Scientist: How does a helical minibinder grip a site made mostly of loops, where greasy side chains sit among acidic ones and exposed backbone?

Colleague: It has to cover the nonpolar patches while replacing the hydrogen bonds that polar groups make with water. The structures and outcomes here are all computed, with no affinity measurements behind them.

Scientist: The target is a FeS cluster biogenesis domain-containing protein from Bacilli: MELTFSDAVIQKLNHYLKADTKIVLDFDDGVGPFSDAATCTLDASFNLDFVRPDQLTDEFNDTIKSNLGTVYVKKYSKDQMNPKMVMELNPKNLTYVLKGDSGILDENVQVINLQNQ

The starting binder has 69 residues: SLLEMLFNDFRQKAREIIMEFIQTVESGQATKAEIERFMRRMRQLLNRFIHKFPHVLEAEIEQRRRQNQ

A model of the two together, with the target as the first chain:
């Protein structure tokens, strides 16, 4: 399973990347330490989180490969992903779009820097 | 209750997926690709429910404990 960030995305993400930064692709279903989703619904979305190593919990128990290095995920959230994924910028509104083999997986991925928390 | 809210949301989302697919069948557009898309969407919804249910149940139990104090 593989995630490719476009060059435009990489340029925007570089300022979050320190030597020890961990990248998390979080399926935010209201479960986990980085979640914003409502607890009582099945609404969910992908967040791309930049965290310190000490912020990774046992919940992030699987990985995917990327052109920015290892991306940590919840193992069960792979059911919501595709074998090959791309993250791009929408040029009209500059939102982050996650695309897979089956089409758009998320039209507006939230990119969150949590390293200063 | 938190459980009732989760069950109601599951029912609503499942109904939406099913009704959309029924319209595809009625319009004569239920290709193999559309059938596979429907099955994938239902599987993904069920998987979200299965993984979230224990957490909502735990929250419901804790809420009821506070009410009994």
């Amino acid at each position: 399973m593989e995630l490719t960030f476009s060059d435009a995305v990489i340029q925007k993400l570089n300022h979050y990347l320190k030597a020890d930064t961990k990248i998390v692709l979080d399926f935010d279903d209201g479960v986990g330490p980085f979640s914003d989703a409502a607890t009582c619904t099945l609404d969910a979305s992908f967040n791309l989180d930049f965290v310190r190593p000490d912020q990774l919990t046992d919940e992030f128990n699987d990985t995917i490969k990327s052109n920015l290095g290892t991306v940590y995920v919840k193992k069960y959230s792979k059911d919501q992903m595709n074998p090959k994924m791309v993250m791009e910028l929408n040029p009209k509104n500059l939102t982050y779009v996650l695309k897979g083999d089956s089409g758009i997986l998320d039209e507006n991925v939230q990119v969150i820097n949590l390293q200063n928390q | 209750s938190l459980l009732e809210m989760l069950f109601n949301d599951f029912r609503q989302k499942a109904r939406e997926i099913i009704m959309e697919f029924i319209q595809t069948v009625e319009s004569g557009q239920a290709t193999k690709a559309e059938i596979e898309r429907f099955m994938r969407r239902m599987r993904q919804l069920l998987n979200r429910f299965i993984h979230k249910f224990p957490h909502v149940l735990e929250a419901e139990i804790e809420q009821r404990r506070r009410q009994n104090q």

Residues are the binder's unless we assign them to the target. How would binding shift with p.Arg40Val + p.Gln44Thr + p.Lys52Ile + p.His55Tyr?

Colleague: It would likely weaken greatly. In the baseline, our best design so far, Lys52 on the second helix hydrogen-bonds to the backbone of target Asp29, Ala38, Thr39 and Thr41. Isoleucine's side chain cannot do that. The mutant has no reliable pose, though, and any of the replacements could contribute.

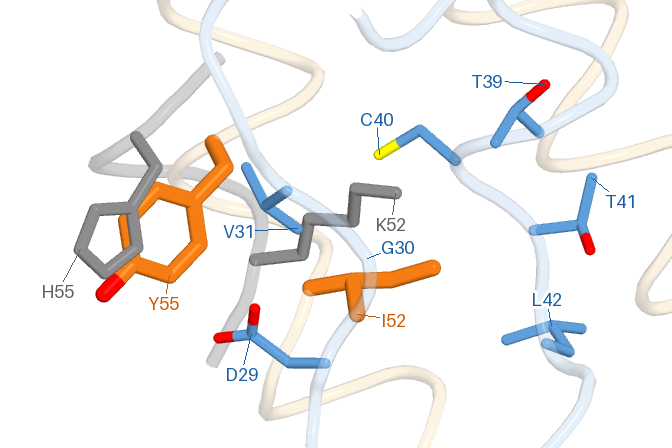
Replacements p.Lys52Ile + p.His55Tyr near target Asp29, Val31 and Thr41, with old side chains gray, new ones orange and target residues blue. Only one of the repeated predictions is pictured each time, with dashes for its possible hydrogen bonds; the text counts only contacts that most of the models share.

Scientist: Would p.Gln44Thr + p.His51Val + p.His55Phe be preferred over the baseline?

Colleague: No, the baseline is predicted to bind far better. Gln44, His51 and His55 line the second helix, meeting target Gln80, Tyr76 and Val31 respectively. Threonine and valine are shorter and less suited to helices, which may matter, but the mutant's placement is uncertain.

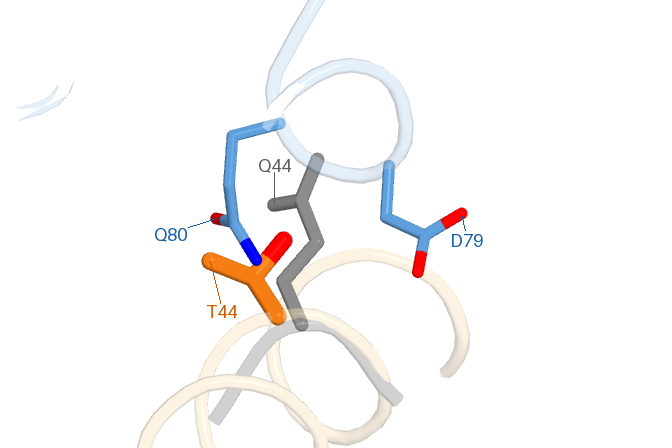
Replacement p.Gln44Thr, overlaid on the earlier pose, near target Asp79 and Gln80.

Scientist: Is p.Gln44Tyr + p.Arg48Gln + p.Phe49Ala + p.Val56Thr a stronger binder?

Colleague: No, it is predicted to be weaker, with no dependable pose. Arg48 normally lies against target Phe27 and Gln80 and hydrogen-bonds to the backbone of target Leu42, whose side chain Phe49 covers. Shortening both plausibly loosens that grip.

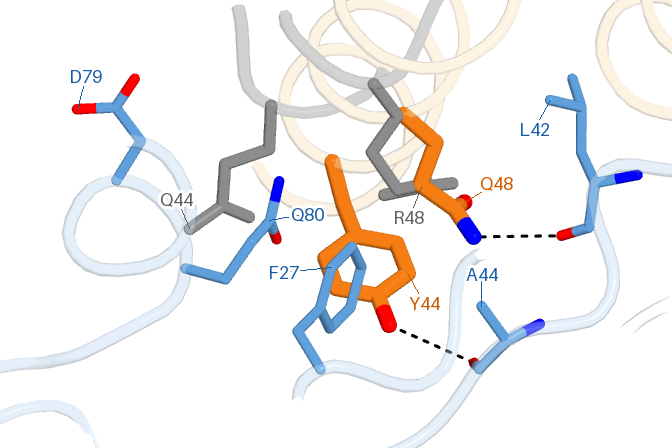
Replacements p.Arg48Gln + p.Gln44Tyr near target Phe27, Leu42 and Gln80.

Scientist: Does p.Leu2Ala + p.Leu6Tyr + p.Lys52His retain less affinity?

Colleague: Yes, far less is predicted. Leu6, on the first helix, rests against target Leu42, where tyrosine might crowd it, and histidine lacks the reach of Lys52. Without a credible pose, these remain guesses.

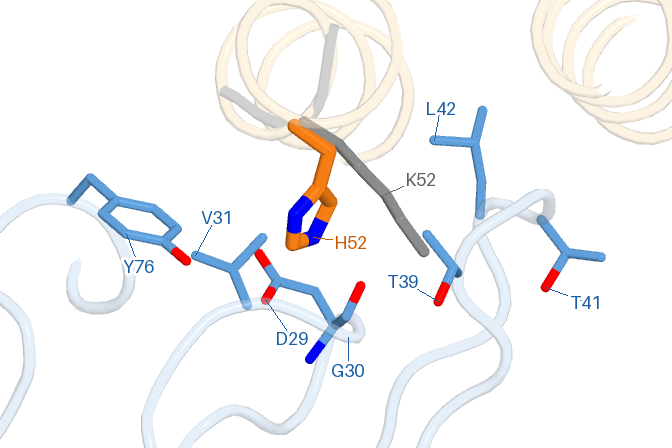
Replacement p.Lys52His, overlaid on the earlier pose, near target Asp29, Thr39 and Thr41.

Scientist: Up, down or flat for p.Leu6Phe + p.Arg48Glu + p.Phe49Trp?

Colleague: Sharply down in the prediction, and no pose is convincing. All three original residues contact target Leu42. Larger rings may overfill the space around it, while glutamate brings negative charge to an acidic site.

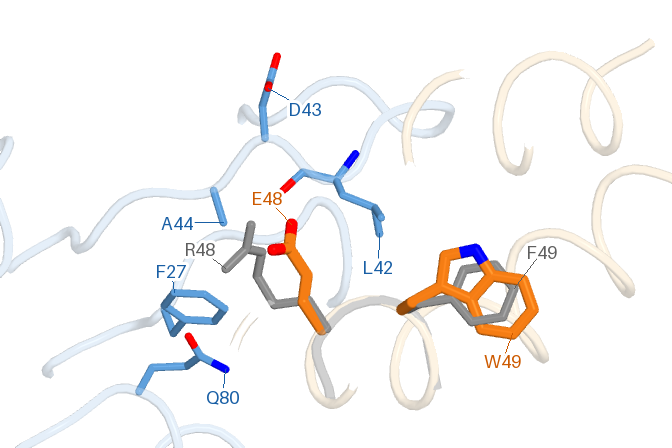
Replacements p.Arg48Glu + p.Phe49Trp, overlaid on the earlier pose, near target Phe27, Leu42 and Asp43.

Scientist: What would p.Phe10Met + p.Arg48Trp + p.His55Phe do to binding?

Colleague: It would probably weaken it severely. Phe10 also borders target Leu42, and rigid tryptophan may be unable to copy Arg48's mix of packing and hydrogen bonding. The pose is unresolved, so the causes stay tangled.

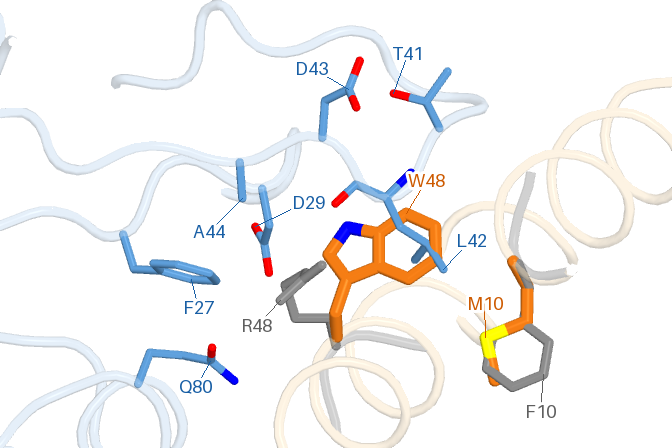
Replacements p.Arg48Trp + p.Phe10Met, overlaid on the earlier pose, near target Phe27, Leu42 and Gln80.

Scientist: Would p.Leu2Lys + p.Met5Phe + p.Val56Ile be preferred?

Colleague: No, neither it nor the baseline is predicted to bind better. Lys2 and Ile56 gain contact with target Cys40, while Phe5 gives up most of the contact methionine had. Lys52 also loses its bond to target Ala38. These changes may cancel, and the starting design remains the baseline.

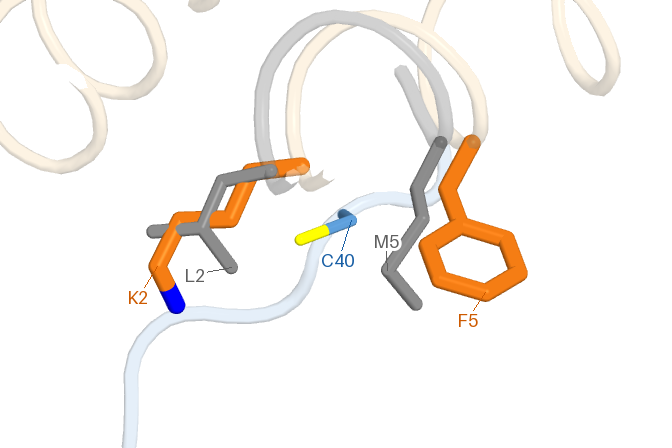
Replacements p.Leu2Lys + p.Met5Phe near target Cys40.

Scientist: Is p.His51Arg a stronger binder?

Colleague: Yes, stronger by prediction. Histidine only rested against target Tyr76. Arginine keeps that contact, hydrogen-bonds to the tyrosine, touches target Val31 and forms a salt bridge with target Asp29. A long, positive side chain seems to suit this acidic, aromatic patch. Elsewhere, Arg37 gains a bond to the backbone of target Ser102. This mutant becomes the baseline.

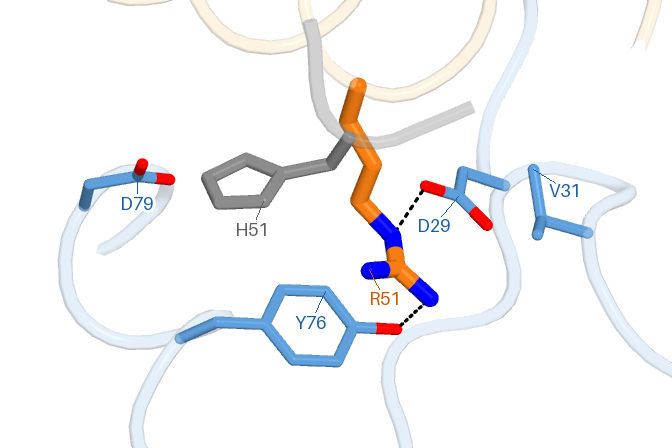
Replacement p.His51Arg near target Asp29, Val31, Tyr76 and Asp79.

Scientist: Does p.Leu2Phe + p.Phe10Leu + p.Glu16Ala retain less affinity?

Colleague: No, it is expected to hold more, so all three first-helix replacements carry forward. The contacts hardly explain why: position 2 still meets target Cys40, position 10 still meets target Leu42, and position 16 has no lasting partner. A subtly better fit or less negative charge could help.

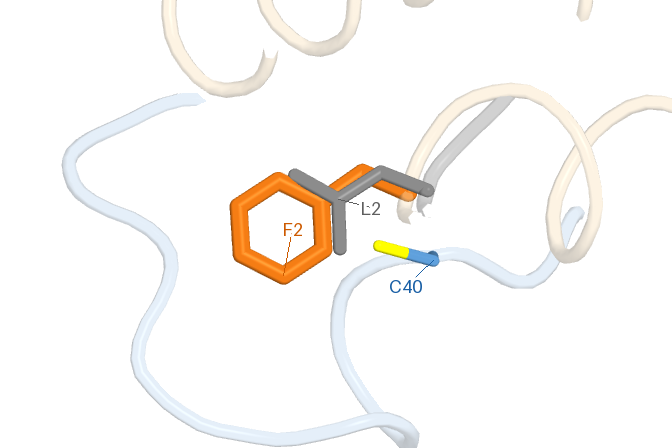
Replacement p.Leu2Phe near target Cys40.

Scientist: Up, down or flat for p.Lys52His alone?

Colleague: Down, as modelled. Histidine keeps the backbone bonds to target Asp29 and Thr41 but loses the one to target Thr39. Lysine's flexible, charged tip probably serves this cluster of backbone oxygens better than a mostly neutral ring.

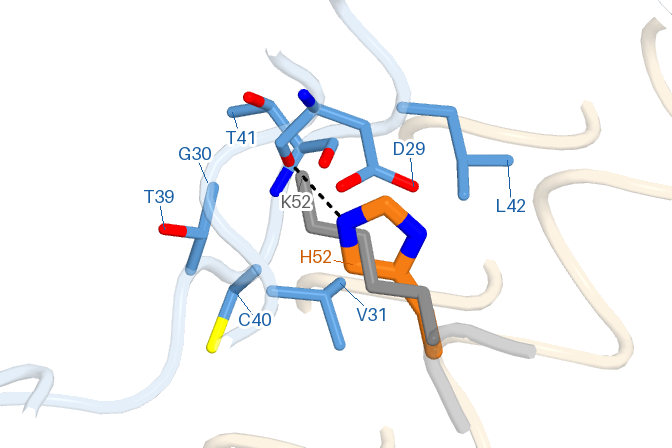
Replacement p.Lys52His near target Asp29, Thr39, Thr41 and Leu42.

Scientist: How would binding shift with p.Arg40Leu?

Colleague: It would probably not shift, and the baseline stays. Arg40, on the second helix, hydrogen-bonds to target Ser102, whereas leucine only grazes that residue and target Asn82. Leu6 gains a backbone bond with target Cys40, so the lost bond is either minor or compensated.

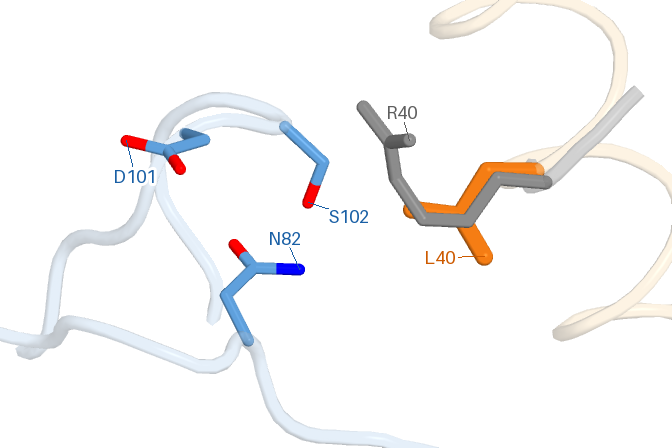
Replacement p.Arg40Leu near target Asn82, Asp101 and Ser102.

Scientist: Would p.Lys13Asp be preferred?

Colleague: No, the predictions favor the baseline by a wide margin. Lys13, on the first helix, lies along target Leu42 and forms a salt bridge with target Asp43. Aspartate loses the bridge and most of the packing. It probably also repels that target carboxylate, which already has the binder's Asp9 nearby.

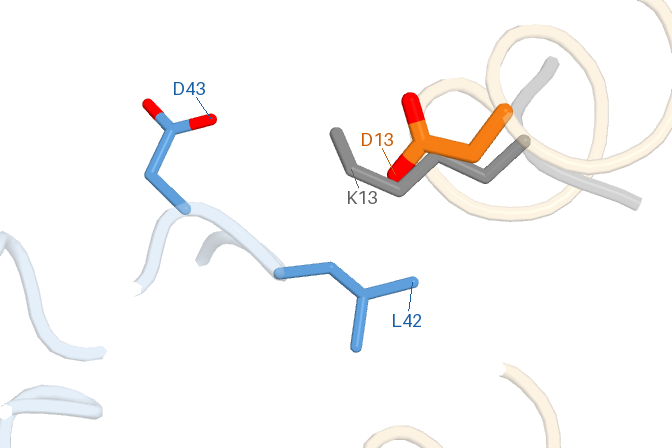
Replacement p.Lys13Asp near target Leu42 and Asp43.

Scientist: Is p.Arg37Ala + p.Arg40Ile + p.Arg48His + p.Val56Arg a stronger binder?

Colleague: No, it is predicted to be much weaker, and its placement is unclear. Arg37 and Arg40 both bonded to target Ser102, while Arg48 bonded to target Leu42 and Gln80. Since Arg40 proved replaceable, I suspect the well-connected Arg48 more, though it is not isolated here.

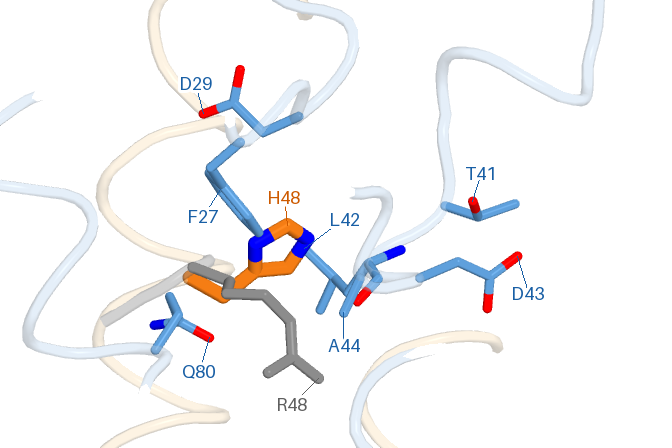
Replacement p.Arg48His, overlaid on the earlier pose, near target Phe27, Leu42 and Gln80.

Scientist: Does p.Arg37Pro retain less affinity?

Colleague: No, predicted affinity is about the same, so the baseline stands. Proline trades a hydrogen bond to the backbone of target Ser102 for simple contact with that residue. The bond appears dispensable, and proline is tolerated here despite its tendency to disrupt helices.

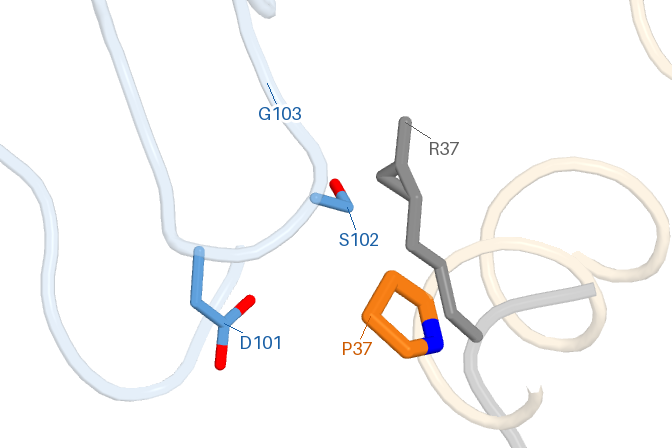
Replacement p.Arg37Pro near target Asp101, Ser102 and Gly103.

Scientist: Up, down or flat for p.Asp9Pro + p.Arg48Ile + p.His55Tyr + p.Val56Leu?

Colleague: The prediction is steeply down, with no trustworthy pose. Asp9 and Arg48 both hydrogen-bond to the backbone of target Leu42, and neither new side chain can. Proline might also kink the first helix.

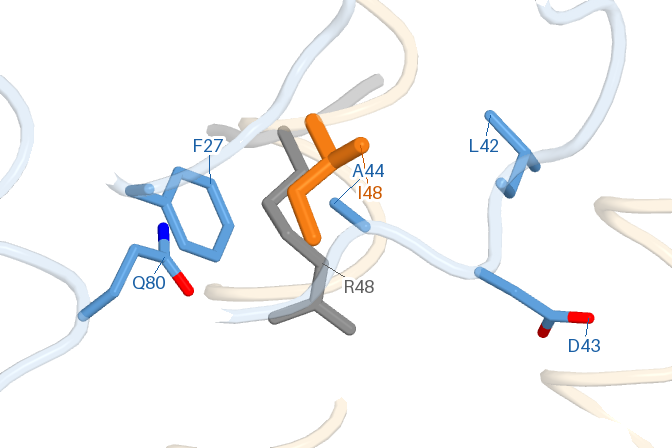
Replacement p.Arg48Ile near target Phe27, Leu42 and Gln80.

Scientist: How would binding shift with p.Lys13His + p.Arg40Thr + p.Arg51Lys?

Colleague: It would likely weaken. His13 makes a hydrogen bond to target Asp43 in place of a salt bridge, and Thr40 touches target Ser102 without bonding. Arg51 pairs with target Asp79 in this baseline, while Lys51 pairs with target Asp29, and neighboring Lys52 loses its bond to that residue's backbone. Several of these losses could add up.

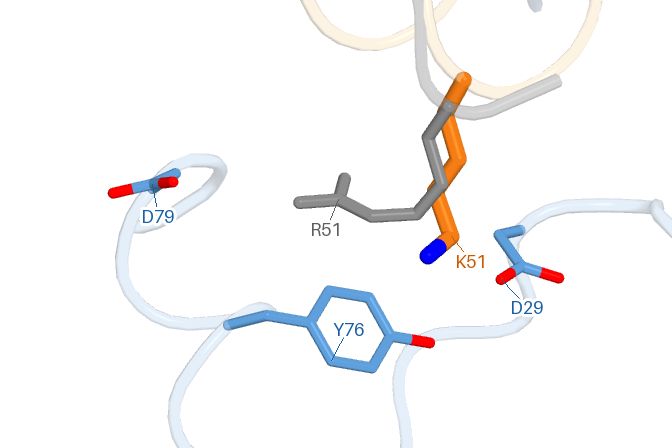
Replacement p.Arg51Lys near target Asp29, Tyr76 and Asp79.

Scientist: Would p.Met5Asn + p.Leu6Val + p.Arg48Tyr be preferred?

Colleague: No, the baseline is expected to bind far better. Smaller side chains could uncover target Cys40 and Leu42, which Met5 and Leu6 contact, and tyrosine lacks Arg48's charge. No firm pose emerges to separate those effects.

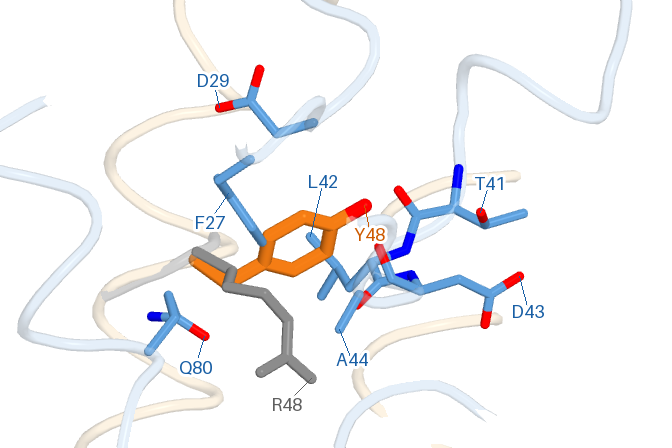
Replacement p.Arg48Tyr, overlaid on the earlier pose, near target Phe27, Leu42 and Gln80.

Scientist: Is p.Glu36Lys + p.Arg40Leu + p.Asn47Lys + p.Ile50Glu a stronger binder?

Colleague: Yes, it is predicted to be far stronger, and it becomes the baseline. Glu36 had no stable partner, but Lys36 forms a salt bridge with target Asp101, which Leu40 now lies against. Lys47 loses asparagine's hydrogen bond to target Asp79 but keeps contact, and position 50 stays off the interface. Leu40 alone made no clear difference, so better charge matching is a plausible cause, though no single replacement can take the credit.

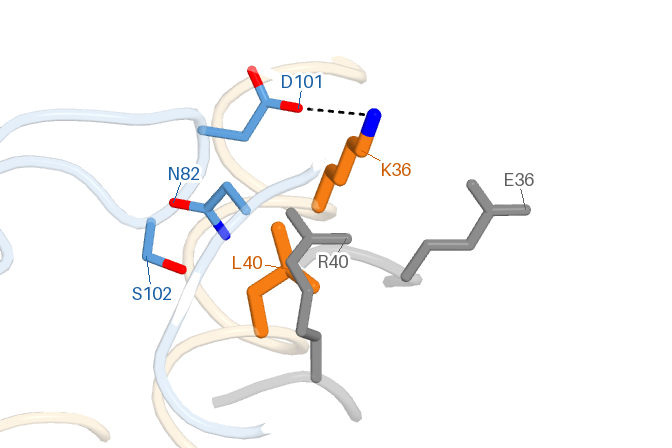
Replacements p.Arg40Leu + p.Glu36Lys near target Asn82, Asp101 and Ser102.

Scientist: Which design is best overall?

Colleague: That last mutant, with a confidently modelled interface and predicted binding far above the start. It carries p.Leu2Phe + p.Phe10Leu + p.Glu16Ala + p.Glu36Lys + p.Arg40Leu + p.Asn47Lys + p.Ile50Glu + p.His51Arg.

Its sequence is: SFLEMLFNDLRQKARAIIMEFIQTVESGQATKAEIKRFMLRMRQLLKRFERKFPHVLEAEIEQRRRQNQ

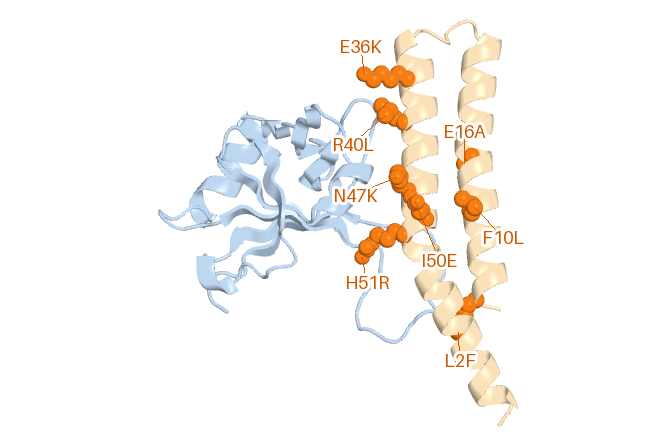
The final complex, with the target pale blue, the binder pale orange and side chains that differ from the start as orange spheres.

Scientist: So what does this target want?

Colleague: The predictions favor nonpolar side chains around target Leu42, here Leu6, Leu10, Leu45 and Phe49, with Phe2 and Met5 against target Cys40. Around that patch they favor long, positive side chains: Lys13 for target Asp43, Arg51 for target Asp29 and Tyr76, and probably Lys36 for target Asp101. Lys52 and Arg48 hold the target's loop backbone, and Gln44 meets target Gln80. Positions 37 and 40 tolerate some change.

The predictions argue against an acid at 13 or histidine at 52. Replacing Arg48 or crowding target Leu42 with larger rings also looks risky, although that evidence comes only from combined replacements.